A lone tryptophan stands out from a site made largely of loops on the target, a CHY-type domain-containing protein from Actinomycetes. The binder is a helical miniprotein of 91 residues. All structures and binding outcomes here are computational estimates, and none has been measured.

Target sequence: MNDKQGATAAESVGSTVDVIVGAIDGEGRCAHWHAAVDVVANRCATCNKWFACSLCHAEIADHPFGPMPLDVPAAMCGACGHTMNYHEYSAATSRLARPACPACGHGFNPGCGLHAGIYFEL

Starting binder, the first lead: SENMSEEEMEEEIEEFFEWFEEEFGDYSPEKQAEYLVWAIEANIDKFSRRSLKFFLKKALEDKELREYLVKEFKENGLDVDFLLEVIKELQ

Substitutions are always in the binder, and each variant is built on and compared with the current lead.

What happens to predicted binding if we go with A39→G?

Result: It is roughly unchanged, and the current lead stays. A39, in helix 2, rests against target P110, whereas glycine only grazes that area. Binder E12 also loses its salt bridge to target R95, at no evident cost.

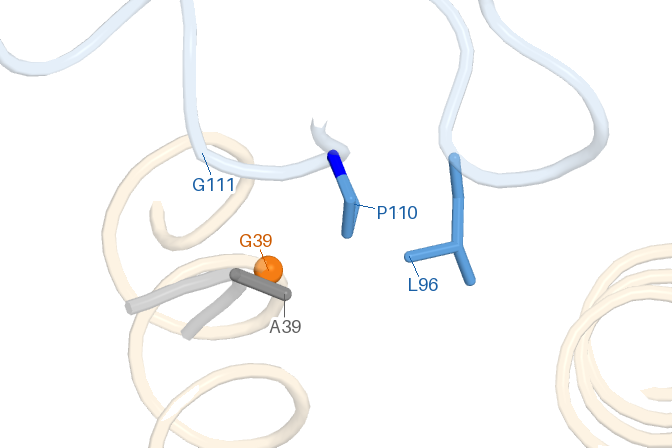
A39→G beside target L96, P110 and G111, with the old side chain gray, the new one orange and target residues blue. Each close-up shows one of several predicted models, with close polar atoms joined by dashes; the discussion ignores those that don't recur across predictions.

Does the E15→D variant enhance predicted binding?

Result: No, binding is essentially unaltered, so E15 stays. The shorter acid in helix 1 trades a salt bridge with target R95 for one with R98, plausibly an even exchange.

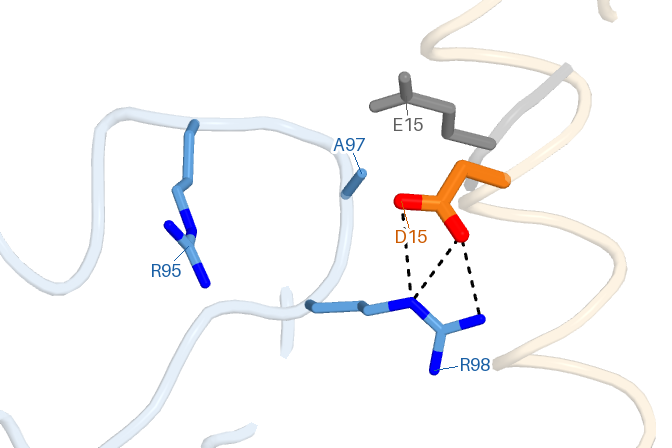
E15→D with target R95, A97 and R98.

Would E12→D + E15→T + E18→K + F47→V be a gain or a loss for binding?

Result: A predicted loss, with no reliable placement of the binder. In the current lead, E12 and E15 both pair with target R95. Shortening one acid and removing the other may undo this, though neither change is tested alone.

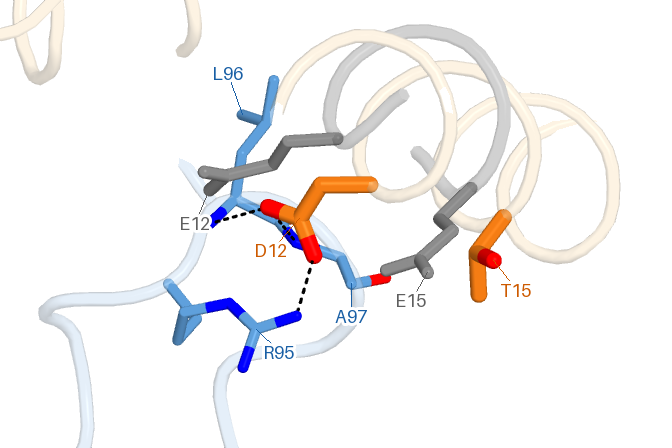
E12→D + E15→T with target R95, L96 and A97.

Is the A42→I variant a stronger binder?

Result: No, it is predicted to be much weaker. A42, in helix 2, lies against target G111 and L114. The variant's binding position is uncertain, but a branched side chain probably crowds this close approach.

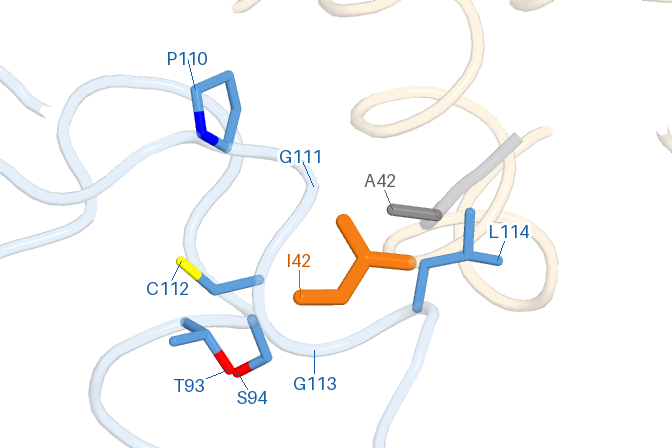
A42→I with target residues including P110, G111 and L114.

What is the verdict on E15→R + F16→M + E41→N + F47→M: tighter, looser or the same?

Result: Much looser in the prediction, with no dependable complex. Arginine puts a positive charge where E15 pairs with target R95, and methionine replaces the F16 ring that covers target L96, A97 and P110. Either could contribute.

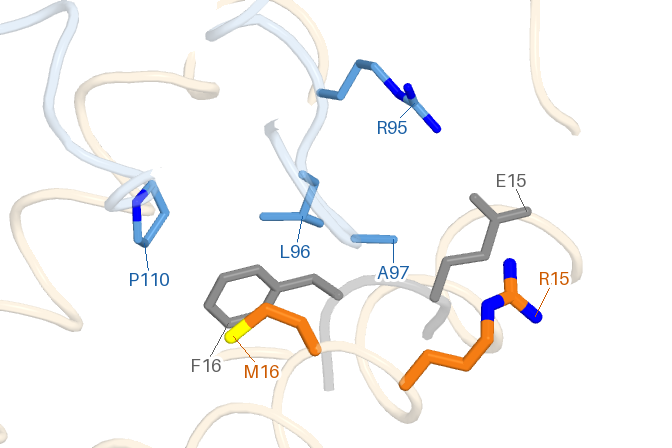
E15→R + F16→M with target R95, L96, A97 and P110.

Does W19→K + Y35→L + W38→M + K46→T leave the target bound more firmly than the current lead does?

Result: No, far less firmly, as computed, and the docking is uncertain. Binder W19 normally meets target V37, R98 and P110, while binder Y35 and W38 both touch target W33. Removing these rings together likely strips away much of the packing.

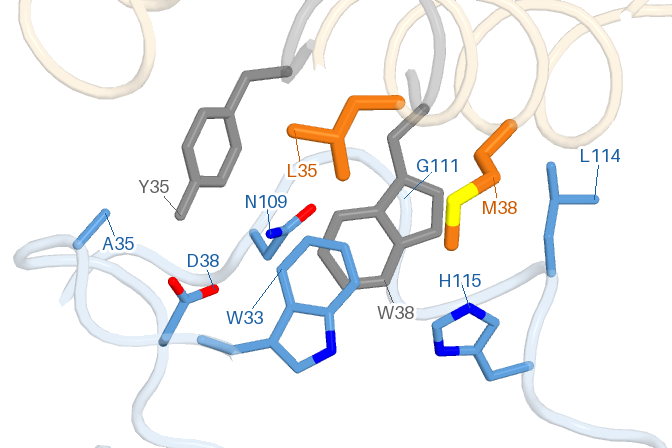
Y35→L + W38→M with target residues including W33, D38 and L114.

What happens to predicted binding with N43→H?

Result: It improves greatly, and this variant becomes the current lead. N43, in helix 2, touches target L96 and hydrogen-bonds to the P110 backbone. Histidine keeps both contacts, adds a hydrogen bond to the target's S94 backbone and lies against S94 and R95. Its polar ring seems suited to a loop offering both packing surface and exposed backbone.

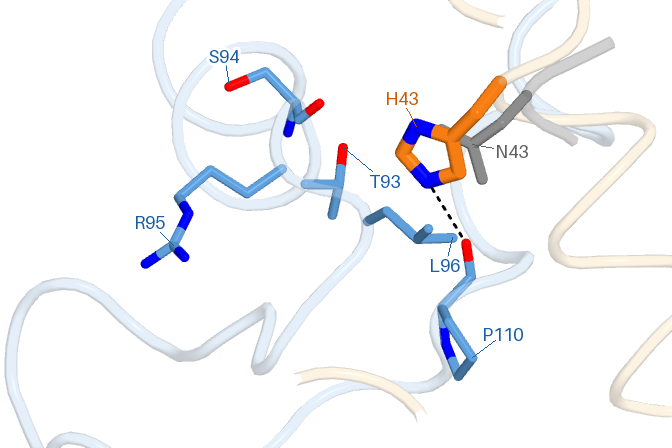
N43→H with target T93, S94, R95, L96 and P110.

Does A39→L enhance binding to the target?

Result: No, it sharply reduces predicted binding and leaves no trustworthy arrangement. Since glycine is tolerated here, the space over target P110 probably fits only a small residue.

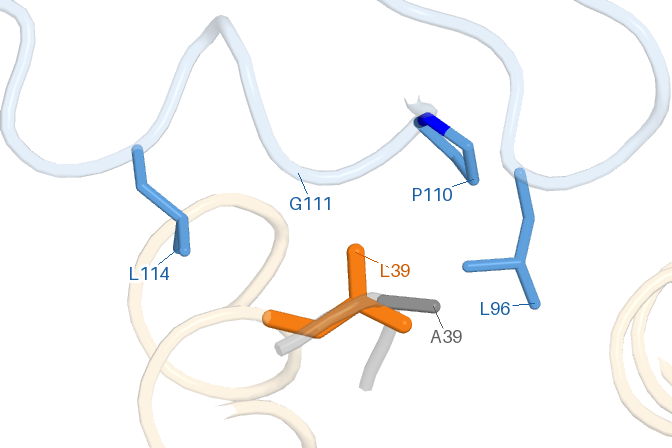
A39→L with target L96, P110, G111 and L114.

Would F24→Q be a gain or a loss for predicted binding?

Result: Neither, so F24 stays. This helix 1 ring sits against target A35 and V37, which glutamine hardly reaches. Binder Y27 gains a hydrogen bond to the target's H34 backbone, perhaps helping to offset lost packing.

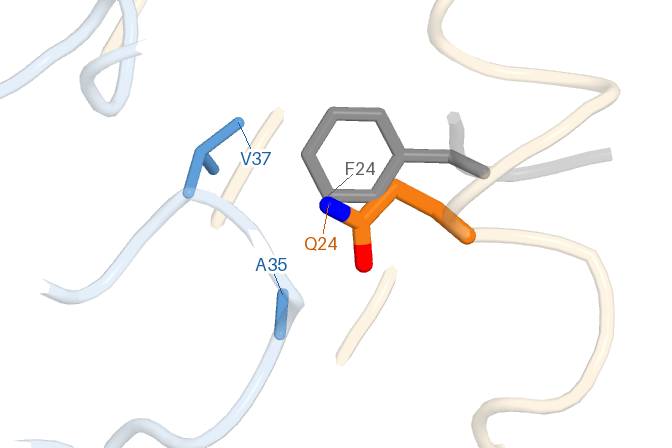
F24→Q with target A35 and V37.

Is E22→H + E23→D + Y35→S + H43→L a stronger binder?

Result: No, it is expected to be far weaker, and it cannot be placed with confidence. Leucine cannot reproduce the side-chain hydrogen bonds of binder H43, serine lacks the Y35 ring, and the acid paired with target R98 is gone. Their shares of the loss cannot be separated.

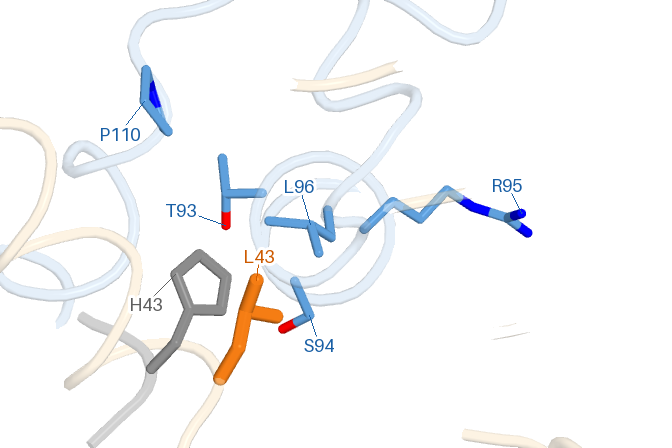
H43→L with target T93, S94, R95, L96 and P110.

Is binding tighter, looser or the same with E12→W + W19→D + Y27→H + Y35→W?

Result: Far looser, as modelled, with no settled binding position. Binder E12 can no longer form its salt bridge to target R95, and a small acid replaces the broad W19 ring. Tryptophan also lacks the hydroxyl with which binder Y35 presumably bonds to target D38, so staying aromatic may not be enough.

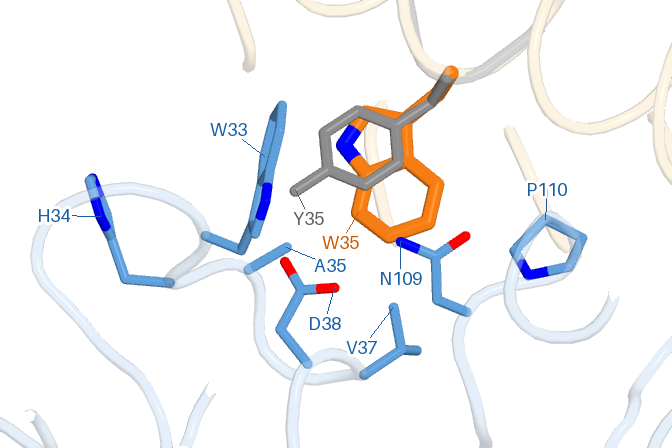
Y35→W, laid onto the earlier design's pose, with target residues including W33, D38 and N109.

Does I13→L + E23→D + E34→K + A39→F hold the target more firmly?

Result: No, much less firmly in the prediction, which yields no reliable complex. Binder I13 and E34 only skim the target. The likeliest cause is phenylalanine crowding target P110, echoing A39→L.

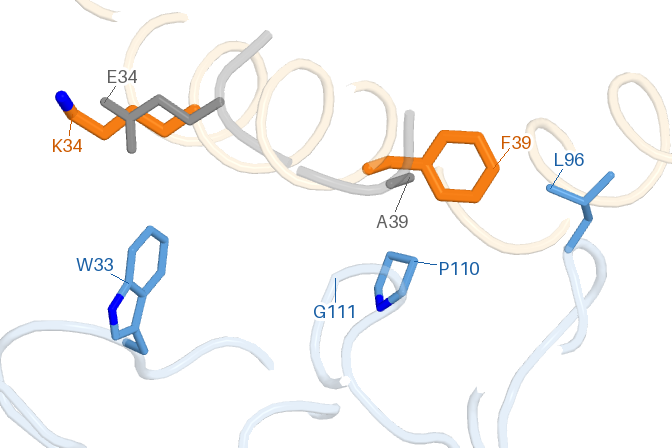
E34→K + A39→F with target W33, L96, P110 and G111.

What happens to binding if we go with E15→D + E23→W + F24→L + F54→Y?

Result: It is predicted to improve, and all four substitutions enter the current lead. In helix 1, E23 touches only target V37, while tryptophan extends to H106 and G107 too. Nearby, binder W19 gains contact with target G107 and a hydrogen bond to the P99 backbone. Binder D15 and L24 make less contact than their predecessors, and Y54 makes no lasting contact. The wider tryptophan packing is a plausible explanation, but no variant isolates it.

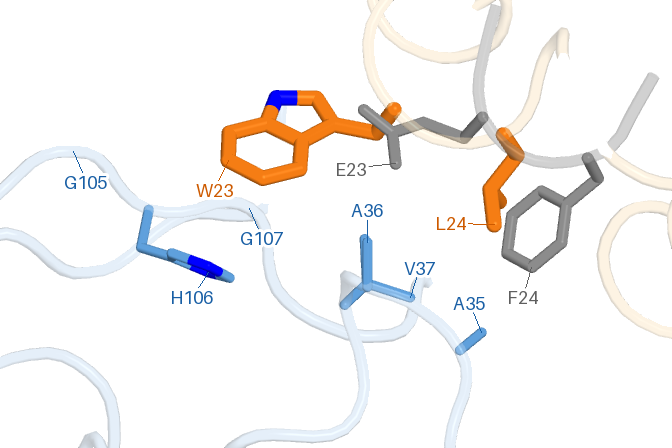
E23→W + F24→L with target residues including V37, H106 and G107.

Does E12→F + D15→E + W38→V + F55→L enhance binding?

Result: No, it reduces computed binding. Phenylalanine gives up E12's salt bridge to target R95 and its hydrogen bond to the L96 backbone. In helix 3, leucine loses F55's contact with target L96. Valine at binder position 38 touches target G111 and L114 but no longer W33. The losses may add up.

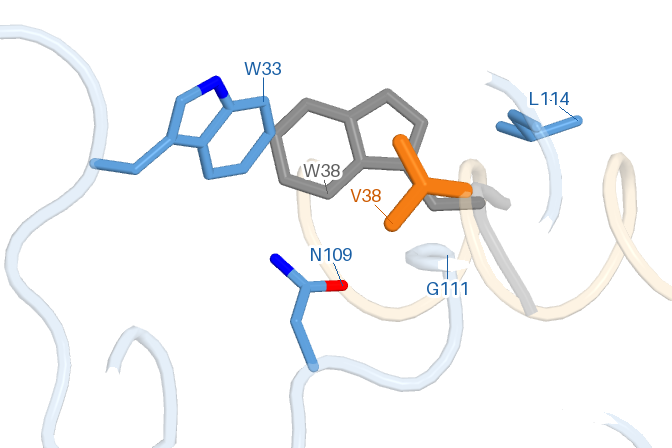
W38→V with target W33, N109, G111 and L114.

Would Y27→V + W38→Q + A42→I + H43→W be a gain or a loss?

Result: A large predicted loss. Binder W43 still lies along target S94, R95 and L96 but lacks histidine's hydrogen bond. In the binder's loop, valine loses Y27's bond to the target's A36 backbone. A42→I, already damaging alone, may account for much of the drop.

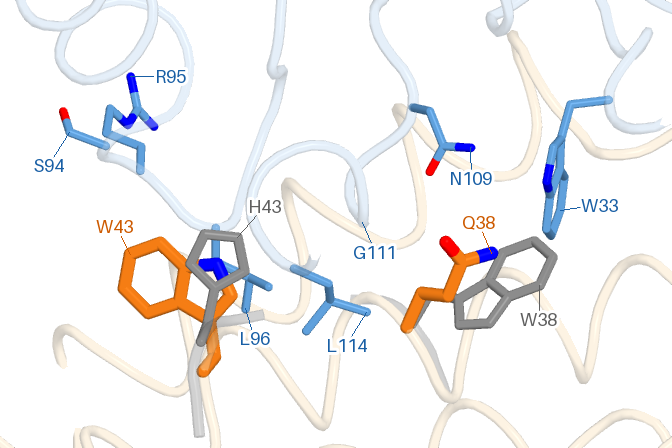
W38→Q + H43→W with target residues including W33, S94, L96 and L114.

Is the W38→L variant a stronger binder?

Result: Yes, it is predicted to be stronger and becomes the current lead. Leucine in helix 2 stays against target W33 but lets go of L114. Binder Y35 gains contact with target P110 as binder F16 loses it, and binder E22 loses its salt bridge to target R98. A smaller side chain may let the helix settle better, though the contacts alone do not explain the gain.

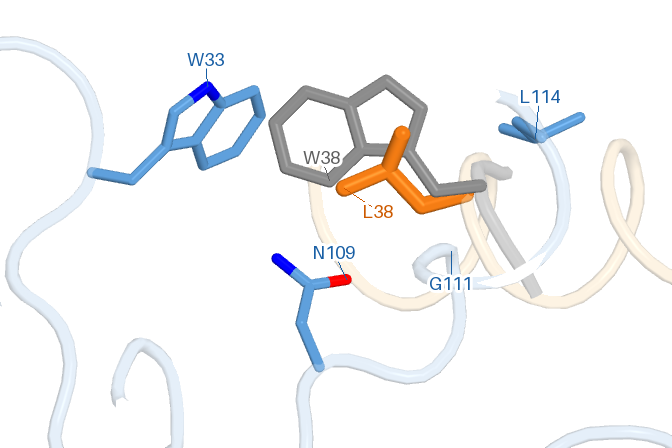
W38→L with target W33, N109, G111 and L114.

What is the verdict on Y35→A: tighter, looser or the same?

Result: Far looser by prediction, so tyrosine stays. From helix 2, it spans target W33, A35, V37, N109 and P110 and hydrogen-bonds to target D38. Alanine merely brushes P110. This single substitution suggests that the tyrosine anchors the binder across neighbouring target loops.

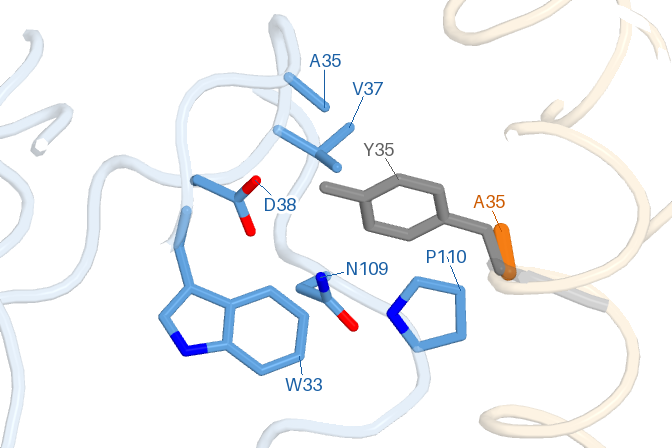
Y35→A with target W33, A35, V37, D38, N109 and P110.

The best design overall carries E15→D + E23→W + F24→L + W38→L + N43→H + F54→Y. It has a confidently modelled interface and is predicted to bind far better than the start.

Final sequence: SENMSEEEMEEEIEDFFEWFEEWLGDYSPEKQAEYLVLAIEAHIDKFSRRSLKYFLKKALEDKELREYLVKEFKENGLDVDFLLEVIKELQ

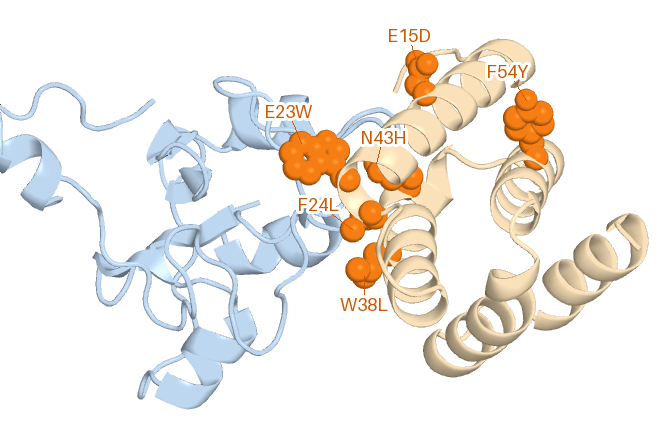
The whole final complex, with the target pale blue, the binder pale orange and side chains that differ from the start as orange spheres.

The predictions favor a binder that combines packing with hydrogen bonds to the target's loops. The clearest cases are tyrosine at binder position 35, bonded to target D38, and histidine at 43, bonded to the target's S94 backbone. Binder positions 39 and 42 do best kept small, opposite target P110 and G111, while at 38 leucine is preferred to tryptophan beside target W33.

With less certainty, because the evidence comes from combined substitutions, the predictions favor tryptophans at binder positions 19 and 23 over target V37 and G107, phenylalanines at 16 and 55 against target L96, and helix 1 acids facing target R95 and R98. Binder position 24 is more forgiving, and 15 accepts either acid. The changes to avoid are adding bulk at 39 or 42, removing the ring at 35 and, probably, giving up the hydrogen bond at 43.